Engineer: What surface of the target does this nanobody cover? The target is an HPr domain-containing protein from Eubacteriales.

Target sequence: MPEAVAEELCVKFRNIDEIQGFAKAVNQFDGDVDLKQGRITIDAKSLLGICSMNIEEEMELQVFNGDAEELKELIKKFLV

Starting binder: QVQLVESGGGLVQAGGSLRLSCAASGFTSGLSAIRWYRQAPGKEREWVAAIRWSDGHKYYADSVKGRFTISRDNAKNTVYLQMNSLKPEDTAVYYCNVVRITPDGDLSDYWGQGTQVTVSA

Modelled complex:
């Protein structure tokens, strides 16, 4: 599985409505997407996973399968 | 019904310590993390610390790192915020918060009523 997505993608959420909107958008994407924060990695499609992290800070986004440009368009409004 | 009750606030002199408690009840599933926030008069609510429910991983705001410690007890129904080396700037109402995923897949947040912490110079 390719480790290095060449893009430096980060997301940030202002409130829980944004988290819900983000998860809905990512779930439209046919590929594997992770969010990372320090040593913690979770499935970006999982609301429980996202909310278990520090939602007050940025999270790094990693795409492993699928078209990264398609994903960026789907989540454009959450990108930092 | 999810309920959060904070306690342990009070008046303390600068340099002192307080231990806040957040007693949580009514949870069956869907817990993500328990968070502490604070709000001083005329200020926006500010995040302070969080503890991840699944593994106990702890997060702190830069303004409190090294002074505050979040923890939970063996009963798993109570989260603590140990506040050491308190400063007048820490004066605020302290709230605990949880975000729950309902069975319908929606996010819902719950807040306690708050506990006042006053730090005198």

Analyst: It covers a largely hydrophobic helical patch, including target I16, L47, L48 and C51, and the neighbouring loop from M53 to E56. Numbering is sequential along each chain, with no antibody scheme. All structures and binding outcomes here are computed, not measured.

Engineer: Call the best design so far the reference. Is predicted binding preserved, improved or reduced following L107M and S108Y?

Analyst: Reduced. In the reference, CDR3's L107 nestles against target I16, I19, Q20, L47 and C51, while binder S108 only grazes I16. The variant cannot be placed reliably, so its contacts offer no explanation.

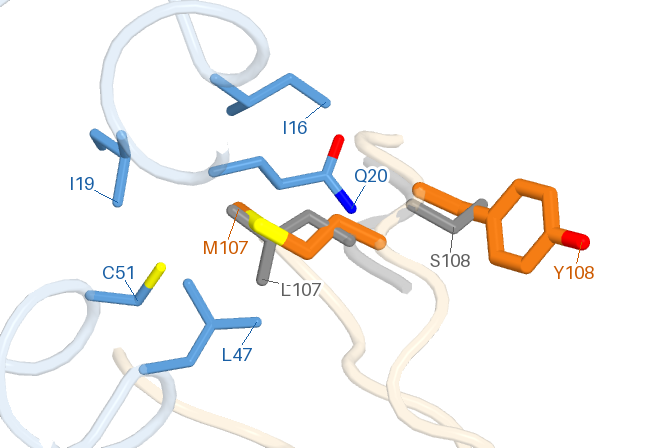
L107M and S108Y near target I16, Q20 and L47, with old side chains gray, new ones orange and target residues blue. In every panel, a dashed line is a polar contact in that particular model; the text follows the consensus of the predictions, so the two can differ.

Engineer: Will R52N let the binder engage more strongly?

Analyst: Yes, more strongly, by prediction. The CDR2 arginine lies against target I40 and S52, whereas asparagine just brushes L48, G49 and S52. The pose shifts: binder S32 loses its contacts, but W47 meets target M53, A50 meets target S52, and R45 forms a salt bridge with target E56. A shorter, neutral side chain may permit better seating. R52N joins the reference.

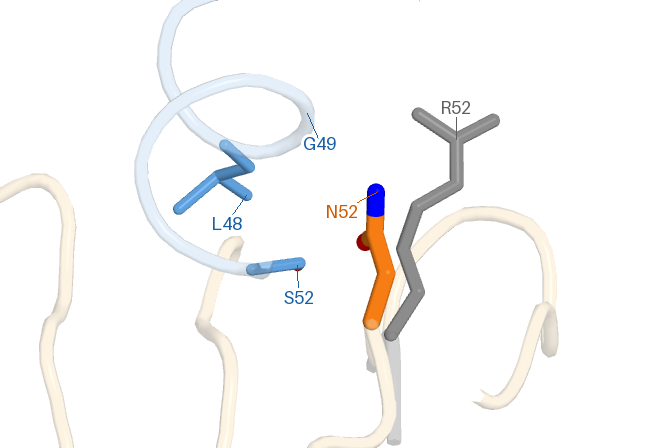
R52N near target L48, G49 and S52, with the old binder laid onto the new pose.

Engineer: True or false: with S108F, predicted binding falls below the reference's.

Analyst: True. The CDR3 serine grazes target I16, and phenylalanine finds no lasting partner. Binder D109 leaves target I16, and binder Y37 replaces R45 at target E56, so the cost may be indirect.

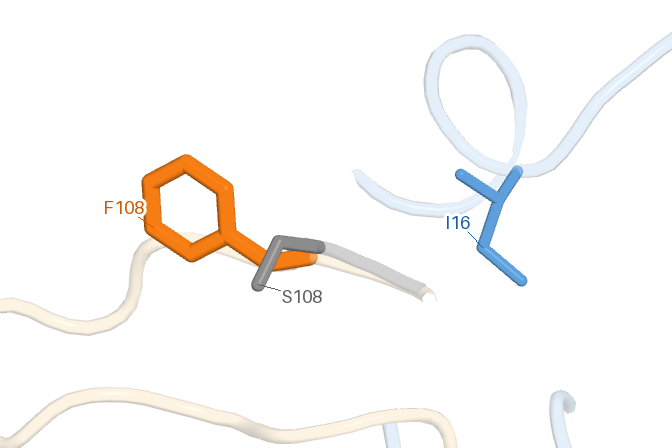
S108F near target I16.

Engineer: Do R35Q and Y59T bring about stronger binding?

Analyst: No, predicted binding weakens greatly. In CDR1, glutamine keeps arginine's hydrogen bond to the target C51 backbone. In CDR2, tyrosine covers target I40, I42 and S52; threonine bonds to the S52 backbone but loses I42. Losing the ring's broad surface may hurt, though neither substitution is isolated.

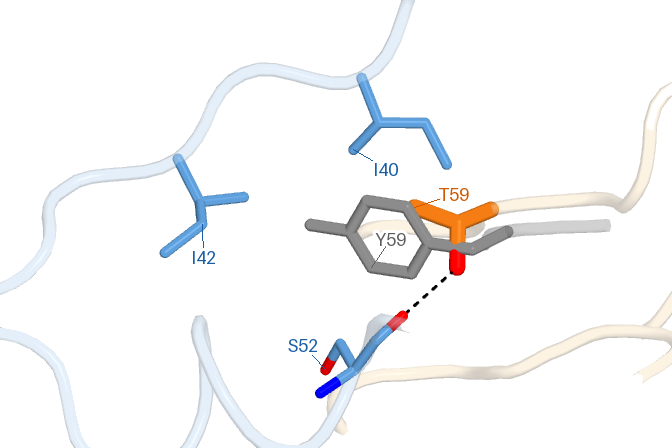
Y59T near target I40, I42 and S52.

Engineer: Is binding preserved, improved or reduced following N52D and L107V?

Analyst: Reduced, in the prediction. Aspartate presses on target L48, which asparagine only brushes, putting charge against a hydrophobic residue. Valine retains target I16 and L47 but loses C51 and Q20, including a backbone hydrogen bond. Either could contribute.

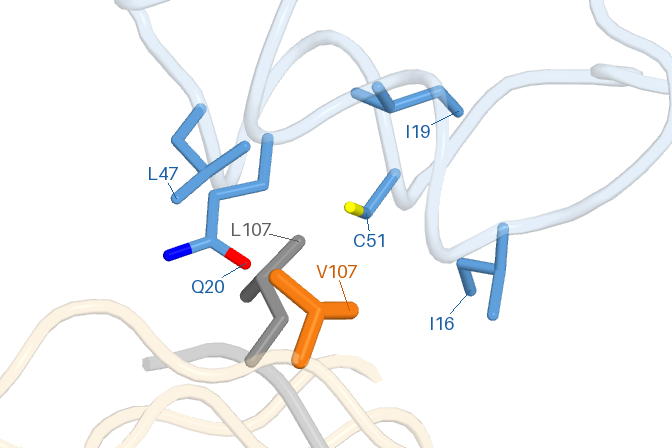
L107V near target I16, Q20, L47 and C51.

Engineer: Will G105L, D106S and S108T strengthen engagement?

Analyst: No, modelled strength is about the same. In CDR3, position 105 loses a faint touch on target Q20, 106 loses its hydrogen bond there, and 108 still grazes target I16. That bond appears dispensable. The reference stays.

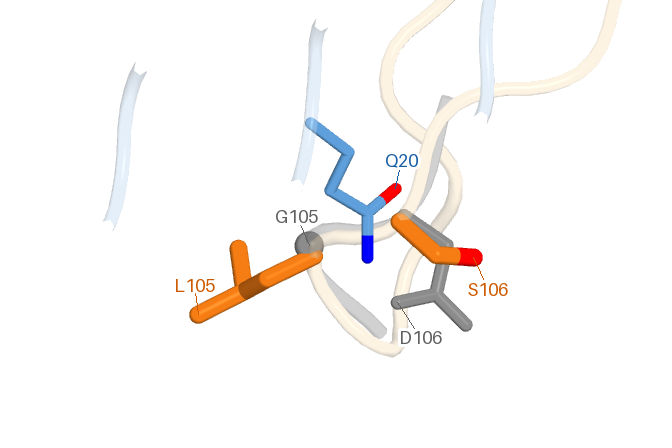
D106S and G105L near target Q20.

Engineer: True or false: with A50L, S54N and D106R, the binder no longer matches the reference.

Analyst: True, it is predicted to bind less well. CDR2 position 50 trades target S52 for N54, binder position 54 stays peripheral, and 106 loses its bond to target Q20. Binder W47 and Y59 also lose some packing, perhaps because leucine crowds them.

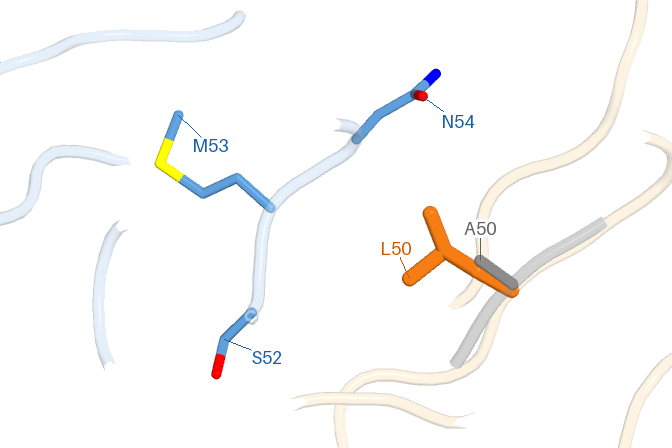
A50L near target S52, M53 and N54, with the old binder laid onto the new pose.

Engineer: Do A50G and S54Y produce stronger binding?

Analyst: No, predicted binding roughly matches the reference, which stays. Glycine loosens alanine's contact with target S52, while binder A33 settles onto target C51 and S52, possibly compensating. Tyrosine, like serine, hardly reaches target L48.

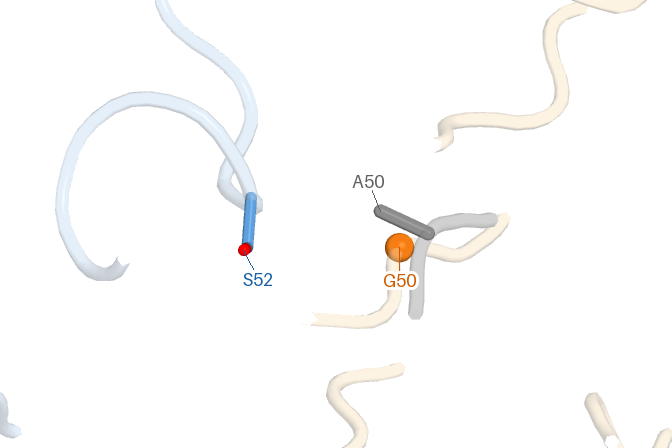
A50G near target S52.

Engineer: Does S54D preserve, improve or reduce binding?

Analyst: It reduces predicted binding. Both side chains merely skim target L48, so direct contacts don't explain it. Negative charge may be unwelcome beside that hydrophobic residue.

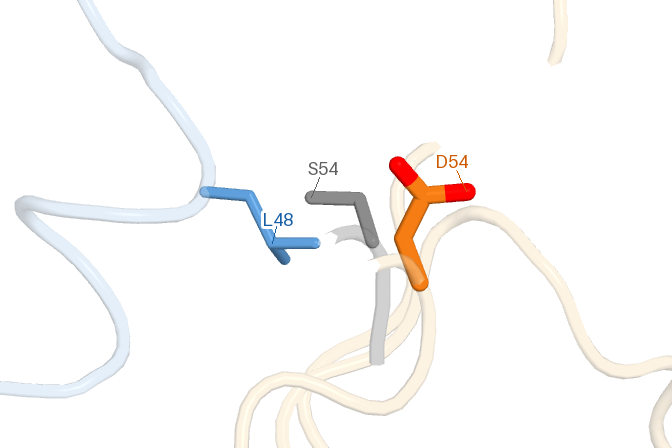
S54D near target L48.

Engineer: Will A33T and D106Y let it engage more strongly?

Analyst: No, about as strongly in the model. CDR1's alanine skims target L48 and S52, whereas threonine rests on C51 and hydrogen-bonds to S52. Binder position 106 loses its bond to target Q20 as the binder's G105 backbone gains one. These may balance out, and neither substitution is kept.

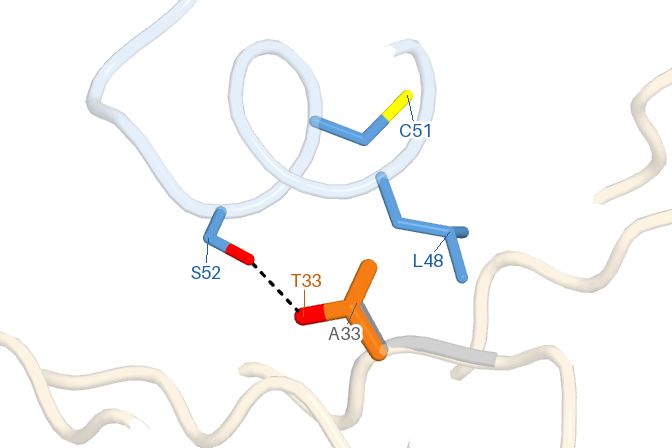
A33T near target L48, C51 and S52.

Engineer: True or false: with D106K and D109M, it binds less well than the reference.

Analyst: False; it is predicted to bind far better. Lysine gives up the hydrogen bond to target Q20. Methionine lies against target I16 as aspartate does, but a nonpolar side chain avoids the cost of stripping water from a charge. That plausibly helps, although this step doesn't separate the substitutions. Binder A33 and R35 also gain packing on target S52. Both substitutions enter the reference.

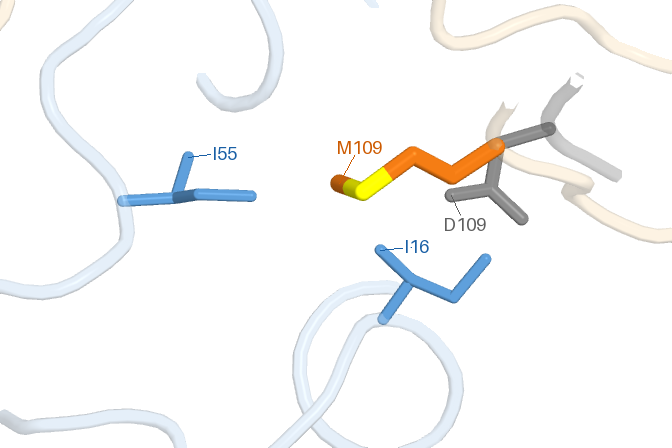
D109M near target I16 and I55.

Engineer: Does I101L bring about stronger binding?

Analyst: No, computed binding is about level. The CDR3 isoleucine sits against target L47 and L48, while leucine only brushes Q20 and L47. Binder L31 picks up target L48, perhaps offsetting the loss. The reference is unchanged.

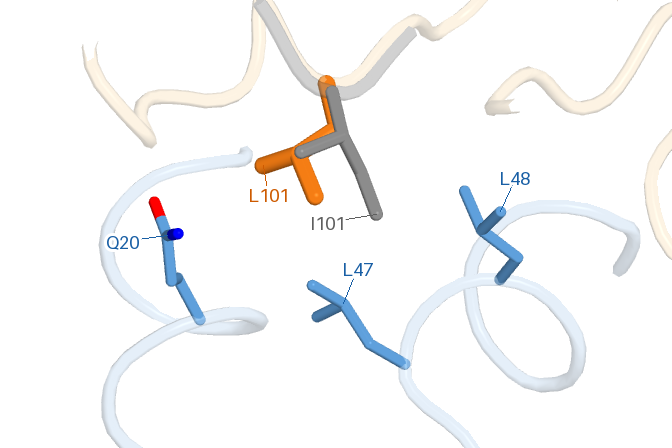
I101L near target Q20, L47 and L48.

Engineer: Is binding preserved, improved or reduced following S54G, V99I and I101L?

Analyst: Improved, by prediction, and all three carry forward. Glycine drops a faint contact with target L48, and leucine again loosens its packing. At CDR3 position 99, isoleucine keeps valine's contact with target C51 and offers more nonpolar surface. Binder R35 trades packing on target S52 for a hydrogen bond to the M53 backbone. Since I101L alone is neutral, the gain probably involves one or both of the others.

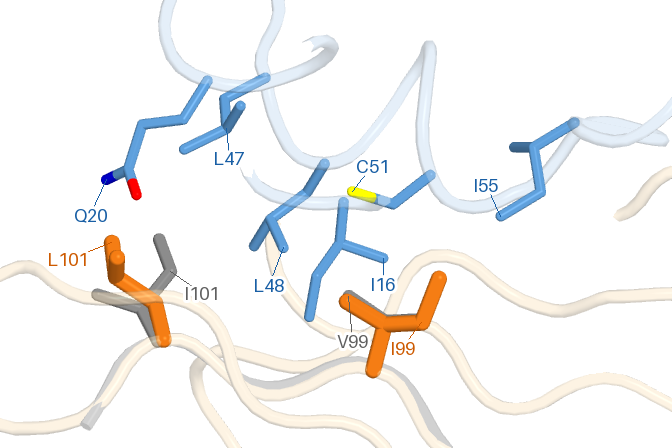
V99I and I101L near target I16, L47, L48 and C51.

Engineer: Will R35V make it engage more strongly?

Analyst: No, expected strength is about equal. Arginine bonds to the backbone of target C51 and M53 and leans on I55, whereas valine rests on S52. A new salt bridge between binder D62 and target R39 may compensate, though binder E44 nears the like-charged target E57. The reference keeps arginine.

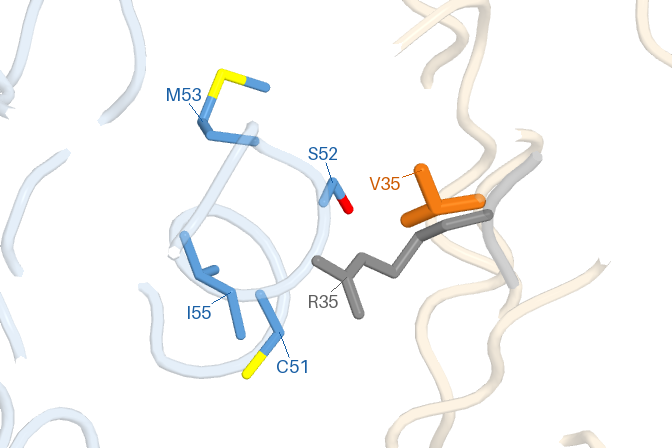
R35V near target C51, S52, M53 and I55.

Engineer: True or false: R35P, L107V and S108E leave binding weaker than the reference's.

Analyst: True, as modelled. Proline loses arginine's hydrogen bonds, valine loses target L47, C51 and the backbone bond to Q20, and glutamate loses serine's light touch on I16. Since R35V sheds the same arginine bonds harmlessly, shortening binder L107 or proline's backbone constraint seems a likelier cause.

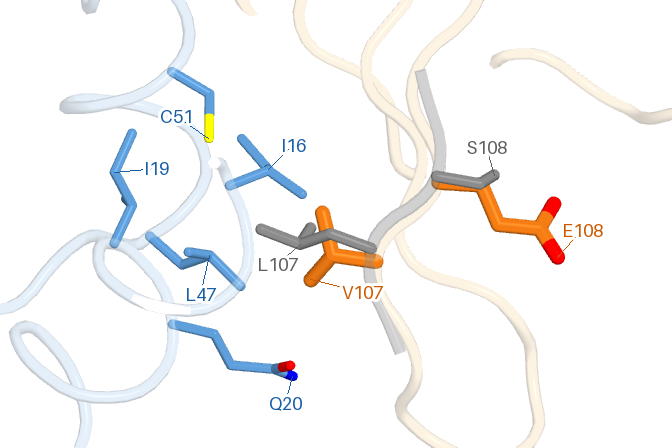
L107V and S108E near target I16, Q20, L47 and C51.

Engineer: Do I99K, L107W and M109I yield stronger binding?

Analyst: No, predicted binding weakens sharply, and no dependable pose emerges. The original residues together cover target I16, Q20, L47 and C51. A buried lysine charge or an oversized tryptophan could disrupt that patch, but the effects cannot be separated.

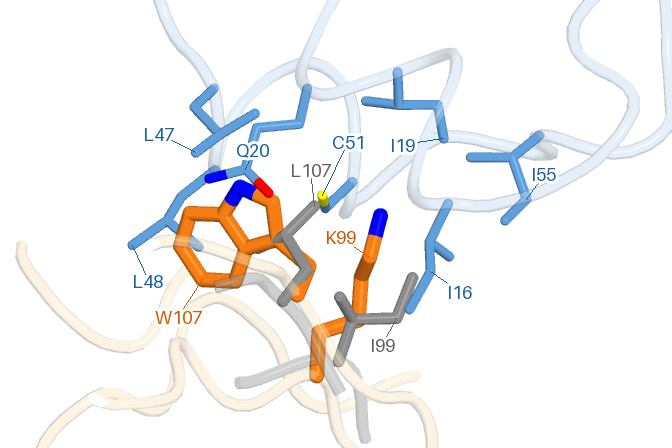
L107W and I99K near target I16, Q20, L47 and C51, with the variant laid onto the earlier pose.

Engineer: Is binding preserved, improved or reduced following S108Y alone?

Analyst: Preserved, in the prediction. Tyrosine grazes target I16 much as serine does. Binder L107 loses its backbone bond to target Q20, while binder K106 gains a salt bridge with target D17, possibly an even trade. The reference stays.

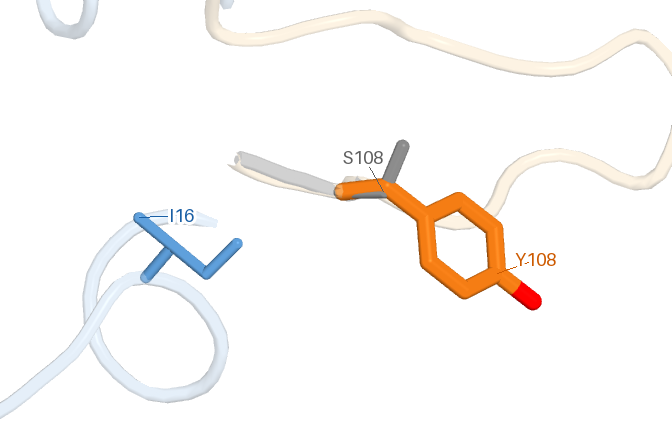
S108Y near target I16.

Engineer: Which design comes out best overall?

Analyst: The one carrying R52N, S54G, V99I, I101L, D106K and D109M. It is predicted to bind far better than the start, with a confidently modelled interface.

Its sequence: QVQLVESGGGLVQAGGSLRLSCAASGFTSGLSAIRWYRQAPGKEREWVAAINWGDGHKYYADSVKGRFTISRDNAKNTVYLQMNSLKPEDTAVYYCNVIRLTPDGKLSMYWGQGTQVTVSA

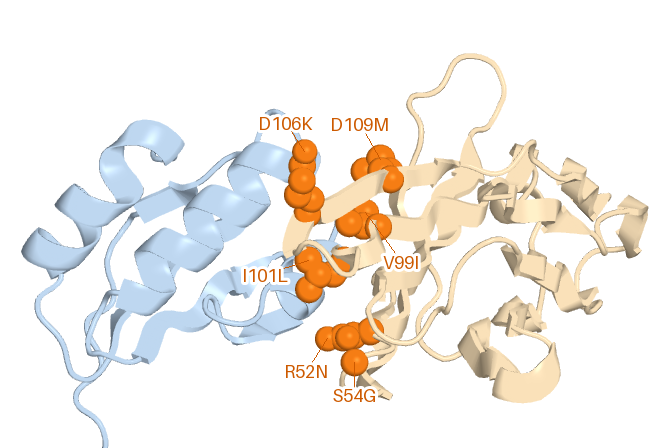
The final complex, with the target pale blue, the binder pale orange and side chains changed from the start as orange spheres.

Engineer: What does this target want from a binder?

Analyst: The predictions favor a nonpolar CDR3 face: binder I99 on target C51, M109 on target I16, and L107 spanning target I16, Q20, L47 and C51. Backbone hydrogen bonds from binder G105 and L107 hold target Q20. They also favor a compact, neutral asparagine at binder position 52, with a small residue at 50 and the aromatic W47 and Y59 covering target I40 and M53. Binder R35 bonds to the target backbone, though valine serves about as well, and position 106 tolerates varied side chains.

They disfavor aspartate at binder position 54 and phenylalanine at 108, although tyrosine at 108 is tolerated in a later reference. Every step replacing L107 fares worse, as do those putting charge at 99, aspartate at 52, leucine at 50, proline at 35 or threonine at 59. Those substitutions always come with others, so each warning is tentative.